# Mutations in a minibinder against a DUF473 protein

The target is a DUF473 domain-containing protein from Euryarchaeota.

Target sequence: MECIALTGIFPQVIEELKKGIPRTIELTSAHNVISLTQVTPGSLIFLTTVDCEDVTVGDTGIIAEVISVAITMKHTVESGSGYHIMEREKLAARVKLKFLSKTTIRANVTRCSITEPRIVDVVRPVAYHAG

Starting binder sequence: MRQFLGRKLRIVFKNESRRRDRVVDLELIAAGDTLVFRAYLDGRGPLLLLVPVKTAAVRIKDPDGTQKLNEDKIVMYIVAANLALNELKAEAQ

Structure prediction before any mutation:
């Protein structure tokens, strides 16, 4: 089953989603924001704690259904080199997700990049409840 | 997609802070397996955004060599190009 992948997700976020209550998460990494341009409500997506560059066959994660998605501009303050303070505006995505099942990666379809959506092929879940 | 040649699109990124929104204006100047948009970020440009319809693997070209791009601006252009592609695909149905 090919789907959009979100990578580098904090383990705590995955565990909260596994509880089954729909939750909104915020993503600020460029590759995740780019991937979410290809997602609409009803889409099934894969989430993993594995970092974008490290994703490989056999890595585990979850499938979730997208309830809503929004991309907005976010202002941040960052420390620069030395004592300089840098203000930065970058895109962030908020996505409301409902947990469906656990699964594993069968293949990378696209690579980690900021120029194209991240797509993976995952083991298709059978109709059963995740424990 | 040739039916949309000359189409102008405005992608507005709403700001969550008290700062102004950022706006990408796009014009479709070539259509085929790859769409070419002429694009402006907050009126600055142009850049050419090459968007393959099947992959959405966007390429950015600076025809005049005048634009300084950082990663955040590149991401805004790529997202805007993808959202514009999505709008045109939806309208074509």
């Amino acid at each position: 089953m090919e789907c959009i992948a979100l990578t580098g997700i904090f383990p705590q976020v995955i565990e909260e989603l596994k509880k089954g209550i729909p939750r909104t998460i915020e993503l600020t990494s460029a590759h995740n924001v780019i991937s979410l341009t290809q997602v609409t409500p009803g889409s099934l997506i894969f989430l993993t704690t594995v970092d974008c560059e490290d994703v490989t066959v056999g890595d585990t994660g979850i499938i979730a259904e997208v309830i809503s998605v929004a991309i907005t501009m976010k202002h941040t303050v960052e420390s620069g080199s030395g004592y300089h303070i840098m203000e930065r505006e970058k895109l962030a995505a908020r996505v409301k997700l409902k947990f469906l099942s656990k699964t594993t990666i069968r293949a990378n379809v696209t690579r980690c990049s900021i120029t194209e959506p991240r797509i993976v092929d995952v083991v298709r879940p059978v109709a059963y409840h995740a424990g | 997609m040739r039916q949309f040649l000359g189409r102008k699109l405005r992608i507005v990124f709403k700001n969550e802070s008290r700062r102004r929104d950022r706006v990408v204006d796009l014009e479709l100047i070539a259509a085929g397996d790859t769409l070419v948009f002429r694009a402006y970020l907050d009126g600055r440009g142009p850049l050419l955004l090459l968007v393959p319809v099947k992959t959405a693997a966007v390429r950015i070209k600076d025809p005049d060599g005048t634009q300084k791009l950082n990663e955040d601006k590149i991401v805004m252009y790529i997202v805007a190009a993808n959202l514009a592609l999505n709008e045109l695909k939806a309208e074509a149905q």

All structures and outcomes described here are computed predictions, and none has been verified by measurement.

## Trial 1: R22K and A56E

With R22K and A56E, the complex is predicted to form about as readily as with the starting design. Binder Lys22 preserves arginine's packing against target Met73 and its salt bridge to target Glu89. Binder loop residue 56 leaves target Pro117 and hydrogen-bonds to target Gln38, while binder Asn82 switches its hydrogen bond from that glutamine to target Thr37. The starting design remains the baseline.

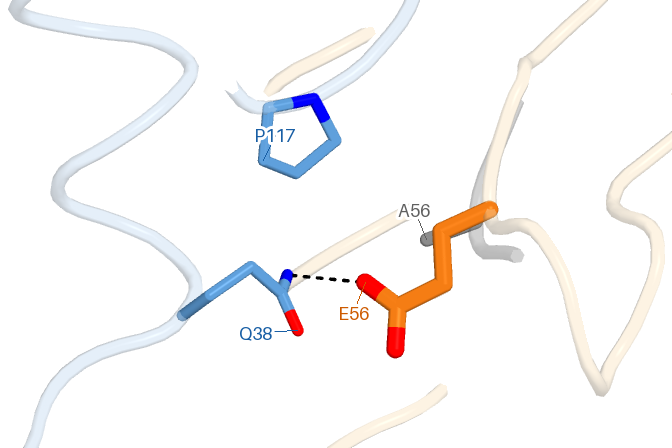
A56E near target Gln38 and Pro117, with the old side chain gray, the new one orange and target residues blue. The close-ups each come from a single predicted structure, whose polar contacts are dashed; the description keeps to bonds found in a majority of the models.

## Trial 2: D21K and R22K

The binder with D21K and R22K is a stronger predicted hit than the baseline. In its second strand, Lys21 only grazes target Met73, and Lys22 rests against target Met73 and Glu89 without the former salt bridge. Binder Arg20 gains a salt bridge to target Glu87, while binder Glu16 loses hydrogen bonds to target Thr72 and Met73. Added positive charge may suit this acidic patch, although neither mutation is isolated. Both enter the baseline.

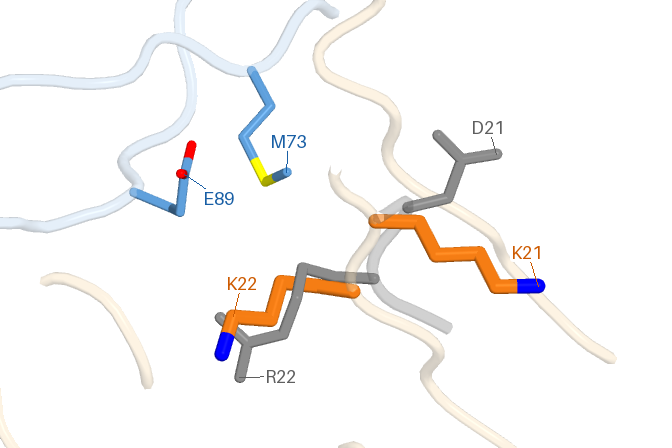
D21K and R22K near target Met73 and Glu89.

## Trial 3: R20S and V79I

In the R20S and V79I variant, the modelled interaction is greatly weakened. Binder Ser20 hydrogen-bonds to target Glu89 but lacks arginine's salt bridges to target Glu87 and Glu89. In the binder helix, Ile79 gains target Val33 and Ile34 and loses target Ile71. Lost charge pairing or added bulk could be responsible.

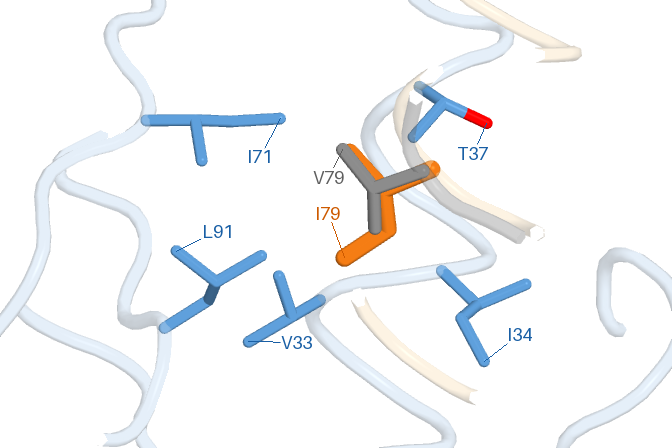
V79I among target Val33, Ile34, Thr37, Ile71 and Leu91.

## Trial 4: R18N and M76I

With R18N and M76I, predicted affinity sinks below the baseline. Binder loop residue 18 has little contact in either form. In the helix, binder Ile76 keeps target Leu91 but loses target Glu89, plausibly because the branched side chain lacks methionine's reach.

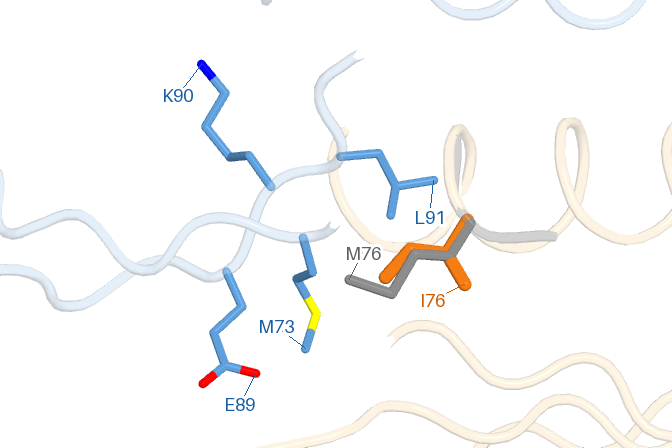
M76I near target Met73, Glu89, Lys90 and Leu91.

## Trial 5: K22E and I78Y

Checked in silico, K22E with I78Y looks like a large downgrade. Binder Glu22 loses contact with the like-charged target Glu89, and binder Arg20 loses its bridge to target Glu87. On the helix, binder Tyr78 retains target Ile34 and Thr115 and adds Glu116. Charge reversal is a plausible cause, though the larger ring may also fit poorly.

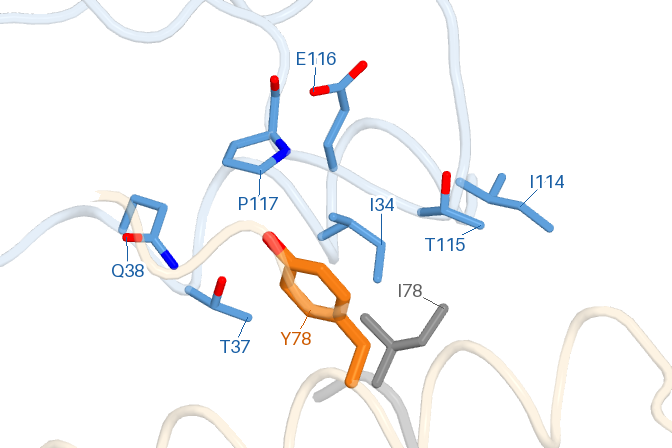
I78Y near target Ile34, Thr115 and Glu116.

## Trial 6: D72R and V75I

With D72R and V75I, the complex is predicted to form far less readily. In the binder helix, Arg72 replaces a salt bridge to target Arg88 with a close, presumably repulsive, pairing of positive charges. Binder Ile75 contacts target Ala30 instead of Leu91, which may add to the cost.

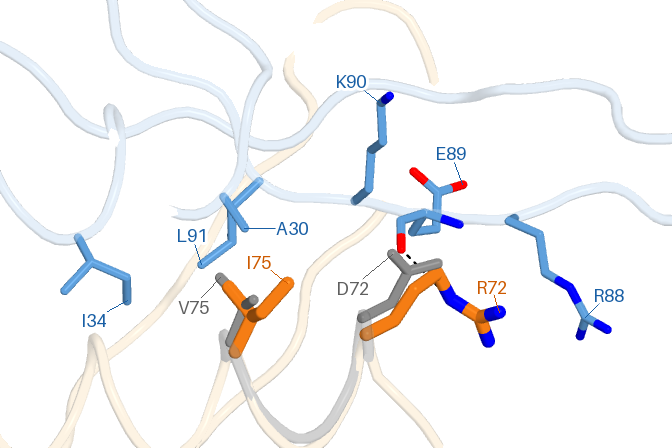
D72R and V75I near target Ala30, Arg88, Lys90 and Leu91.

## Trial 7: N15M and I74N

The binder with N15M and I74N is a far weaker predicted hit. Its loop residue Met15 extends beyond target Met73 to Lys74, His75 and Glu89, while binder Arg20 loses its bridge to target Glu87. Binder Asn74 gives up a faint contact with target Ile114. Methionine may crowd the arginine, or asparagine may destabilize the helix.

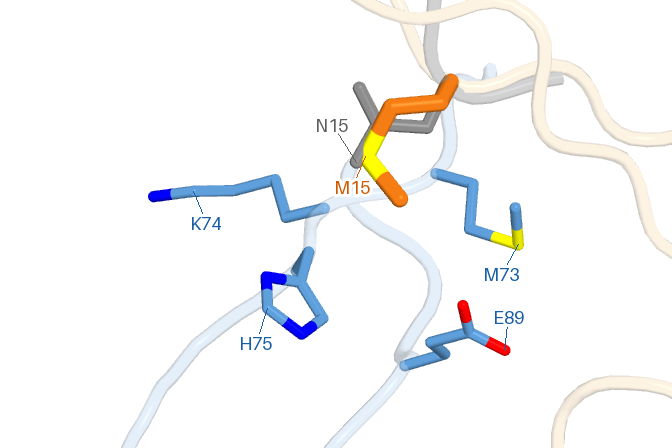
N15M near target Met73, Lys74, His75 and Glu89.

## Trial 8: R18G and N86A

In the R18G and N86A variant, the modelled interaction is preserved. Binder residue 18 has no lasting contact either way. Binder Ala86 loses asparagine's hydrogen bond to the backbone of target Thr37, suggesting that this bond is dispensable. Neither mutation is carried forward.

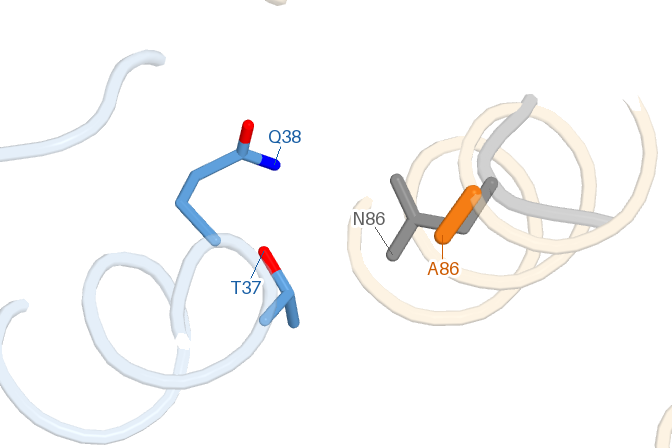
N86A beside target Thr37 and Gln38.

## Trial 9: N15S and V75P

With N15S and V75P, predicted affinity falls far below the baseline. Binder Ser15 keeps only a slight contact with target Met73, and binder Pro75 meets target Ala30 instead of Leu91. Proline cannot donate a backbone hydrogen bond, so strain in the binder helix is a likely explanation.

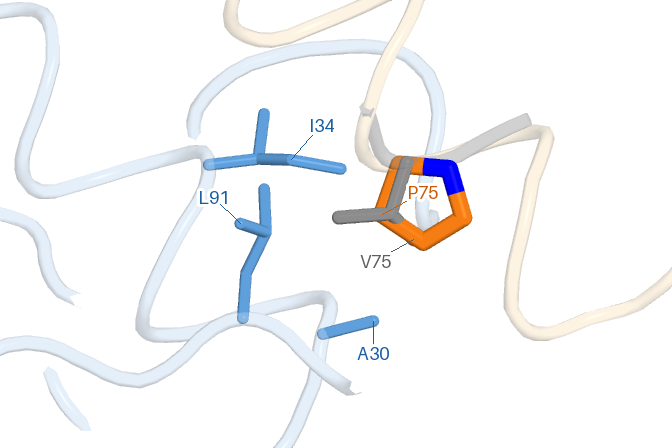
V75P near target Ala30, Ile34 and Leu91.

## Trial 10: R20E and N82S

By computation, R20E with N82S looks like a wash. Binder Glu20 loses arginine's salt bridges and lies near the like-charged target Glu89, but hydrogen-bonds to target His75. Binder Lys22 now forms a salt bridge to target Glu89, perhaps compensating. Binder Ser82 touches target Thr37 without the former hydrogen bond. The baseline is unchanged.

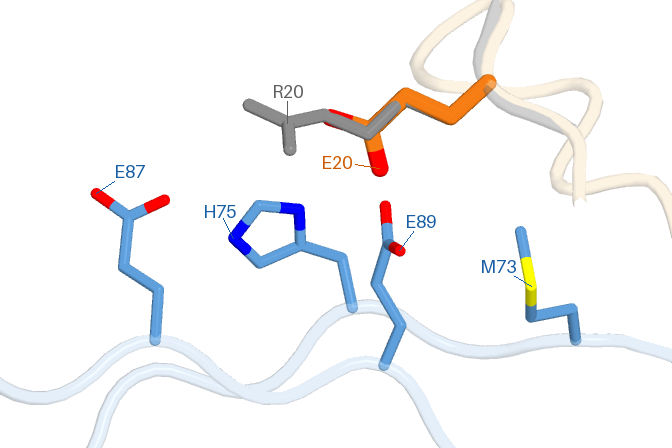
R20E near target Met73, His75, Glu87 and Glu89.

## Trial 11: F13M and K14E

With F13M and K14E, the complex is expected to form less readily. In the binder's first strand, Phe13 covers target Ile71, Met73 and Leu91, whereas Met13 retains only the leucine. Binder Glu14 makes a backbone hydrogen bond with target Met73, which apparently does not offset the reduced hydrophobic coverage.

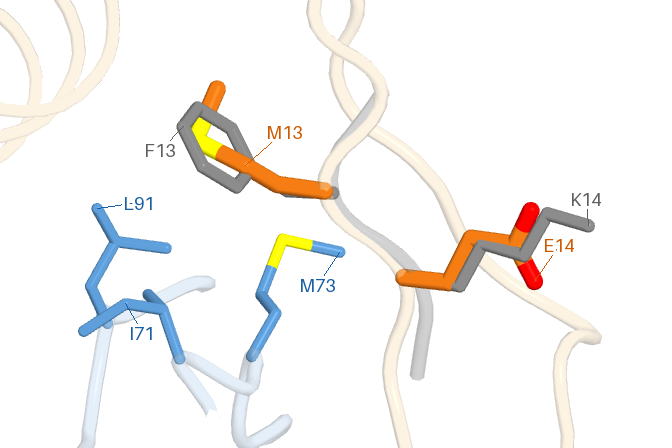
F13M and K14E near target Ile71, Met73 and Leu91.

## Trial 12: F13M and A56V

The binder with F13M and A56V is a much weaker predicted hit. Binder Met13 again loses target Ile71 and Met73, while binder Val56 keeps alanine's contacts with target Gln38 and Pro117. The contacts do not explain why this drop exceeds the previous one.

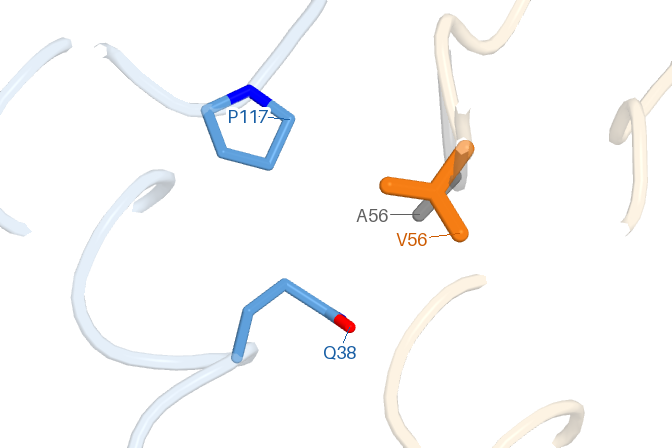
A56V beside target Gln38 and Pro117.

## Trial 13: R20H and V75Y

In the R20H and V75Y variant, the computed interaction is sharply weakened. Binder His20 hydrogen-bonds to target Glu89 but forms no salt bridge. Binder Tyr75 keeps target Leu91 and adds Ala30, Val33 and Ile34. More contact need not mean a better fit, and the ring may be too large for this space.

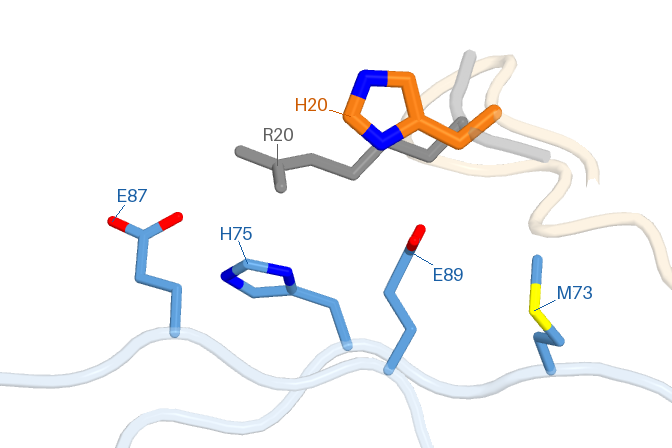
R20H near target Met73, His75, Glu87 and Glu89.

## Trial 14: R19K and K21V

With R19K and K21V, predicted affinity stays about level with the baseline, which is retained. Binder residue 19 still has no stable contact, and binder Val21 skims target Met73 as lysine did. A positive charge at position 21 therefore seems unnecessary.

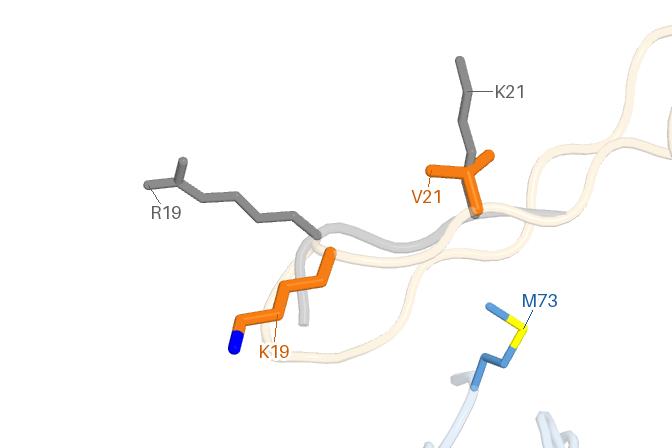
R19K and K21V with target Met73.

## Trial 15: K14E and N82D

Assessed in silico, K14E with N82D looks like a severe downgrade. The variant cannot be placed reliably on the target, so its contacts are unknown. In the baseline, binder Lys14 lightly touches target Met73, and binder Asn82 hydrogen-bonds to and rests against target Thr37. Burying a charge at position 82 may be costly, although K14E could contribute.

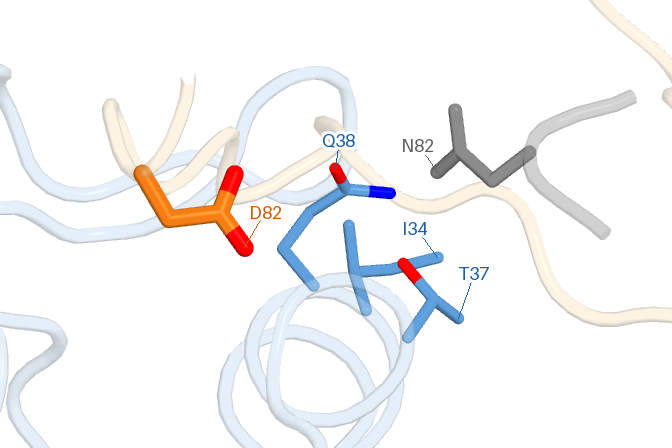
N82D laid onto the baseline pose, near target Ile34, Thr37 and Gln38.

## Trial 16: R20A and V79A

With R20A and V79A, the complex is predicted to form less readily. Binder Ala20 loses the salt bridges to target Glu87 and Glu89. Binder Ala79 makes only glancing contacts where valine sat against target Thr37, Ile71 and Leu91. Either truncation could account for the decline.

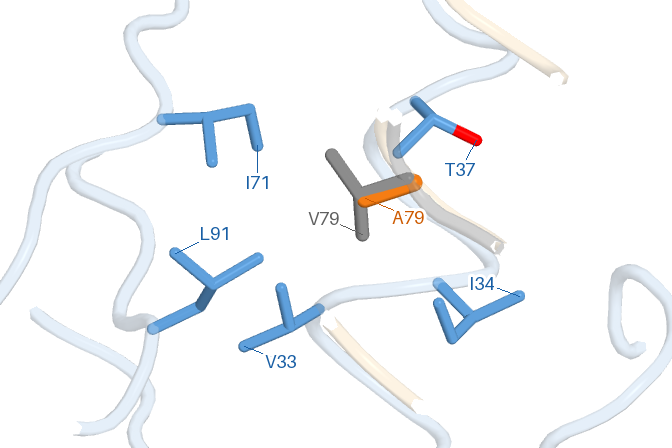
V79A among target Val33, Ile34, Thr37, Ile71 and Leu91.

## Trial 17: F13L and K22W

The binder with F13L and K22W is a far weaker predicted hit. Like methionine, binder Leu13 reaches only target Leu91. Binder Trp22 still touches target Met73 and Glu89 but offers no positive charge to the glutamate. Both changes may matter.

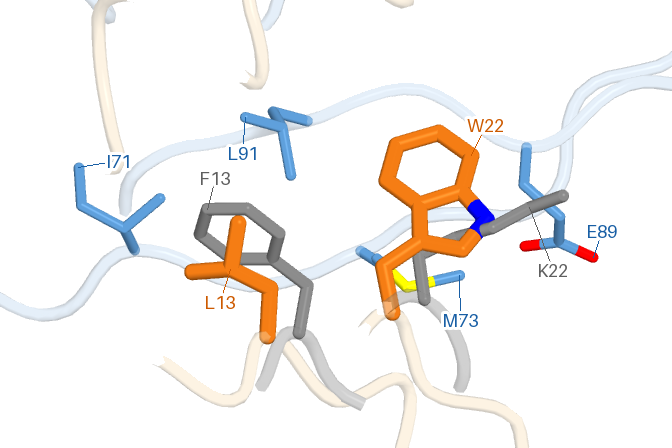
F13L and K22W near target Ile71, Met73, Glu89 and Leu91.

## Trial 18: N15S and N82M

In the N15S and N82M variant, the modelled interaction is strengthened. Binder Met82 exchanges a hydrogen bond to target Thr37 for packing across target Ile34, Thr37, Glu116 and Pro117, and binder Leu83 also reaches the threonine. Binder Ser15 only brushes target Met73. The broader helix packing is the likelier source of the gain, although N82M is not tested alone. Both mutations are kept.

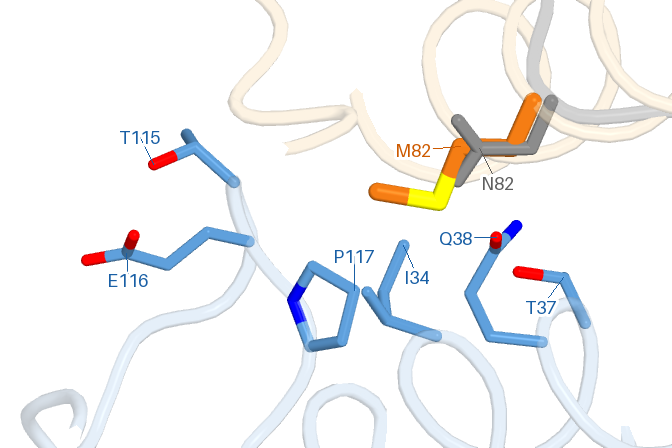
N82M near target Ile34, Thr37, Glu116 and Pro117.

## Design with N15S, D21K, R22K and N82M

The best design combines the mutations of trials 2 and 18, and is predicted to bind far better than the starting design.

Final binder sequence: MRQFLGRKLRIVFKSESRRRKKVVDLELIAAGDTLVFRAYLDGRGPLLLLVPVKTAAVRIKDPDGTQKLNEDKIVMYIVAAMLALNELKAEAQ

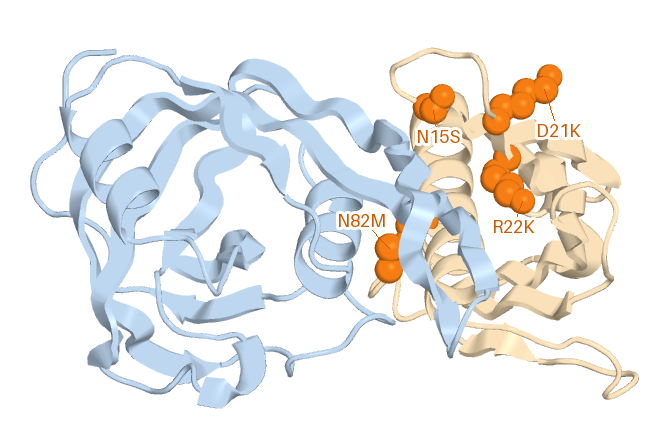
The final complex, with the target pale blue, the binder pale orange and side chains that differ from the start as orange spheres.

On the binder's strands and adjoining loop, the predictions favor an aromatic Phe13 over target Ile71, Met73 and Leu91. They also favor binder Arg20 and Lys22 facing the acidic patch of target Glu87 and Glu89, although one variant tolerates glutamate at position 20. Binder Lys14 and Val58 supply backbone hydrogen bonds to target Met73 and Thr115.

Along the binder helix, the predictions favor an acidic Asp72 opposite target Arg88, followed by the binder's hydrophobic Val75, Met76, Ile78 and Val79 at their existing sizes. Binder position 82 appears best served by a long, flexible, nonpolar side chain reaching from target Ile34 to Pro117.

Since all mutations come in pairs, individual liabilities are inferred. The predictions argue against removing the ring at binder position 13, reversing the charge at 22 or 72, placing proline or extra bulk at 75, and introducing aspartate at 82.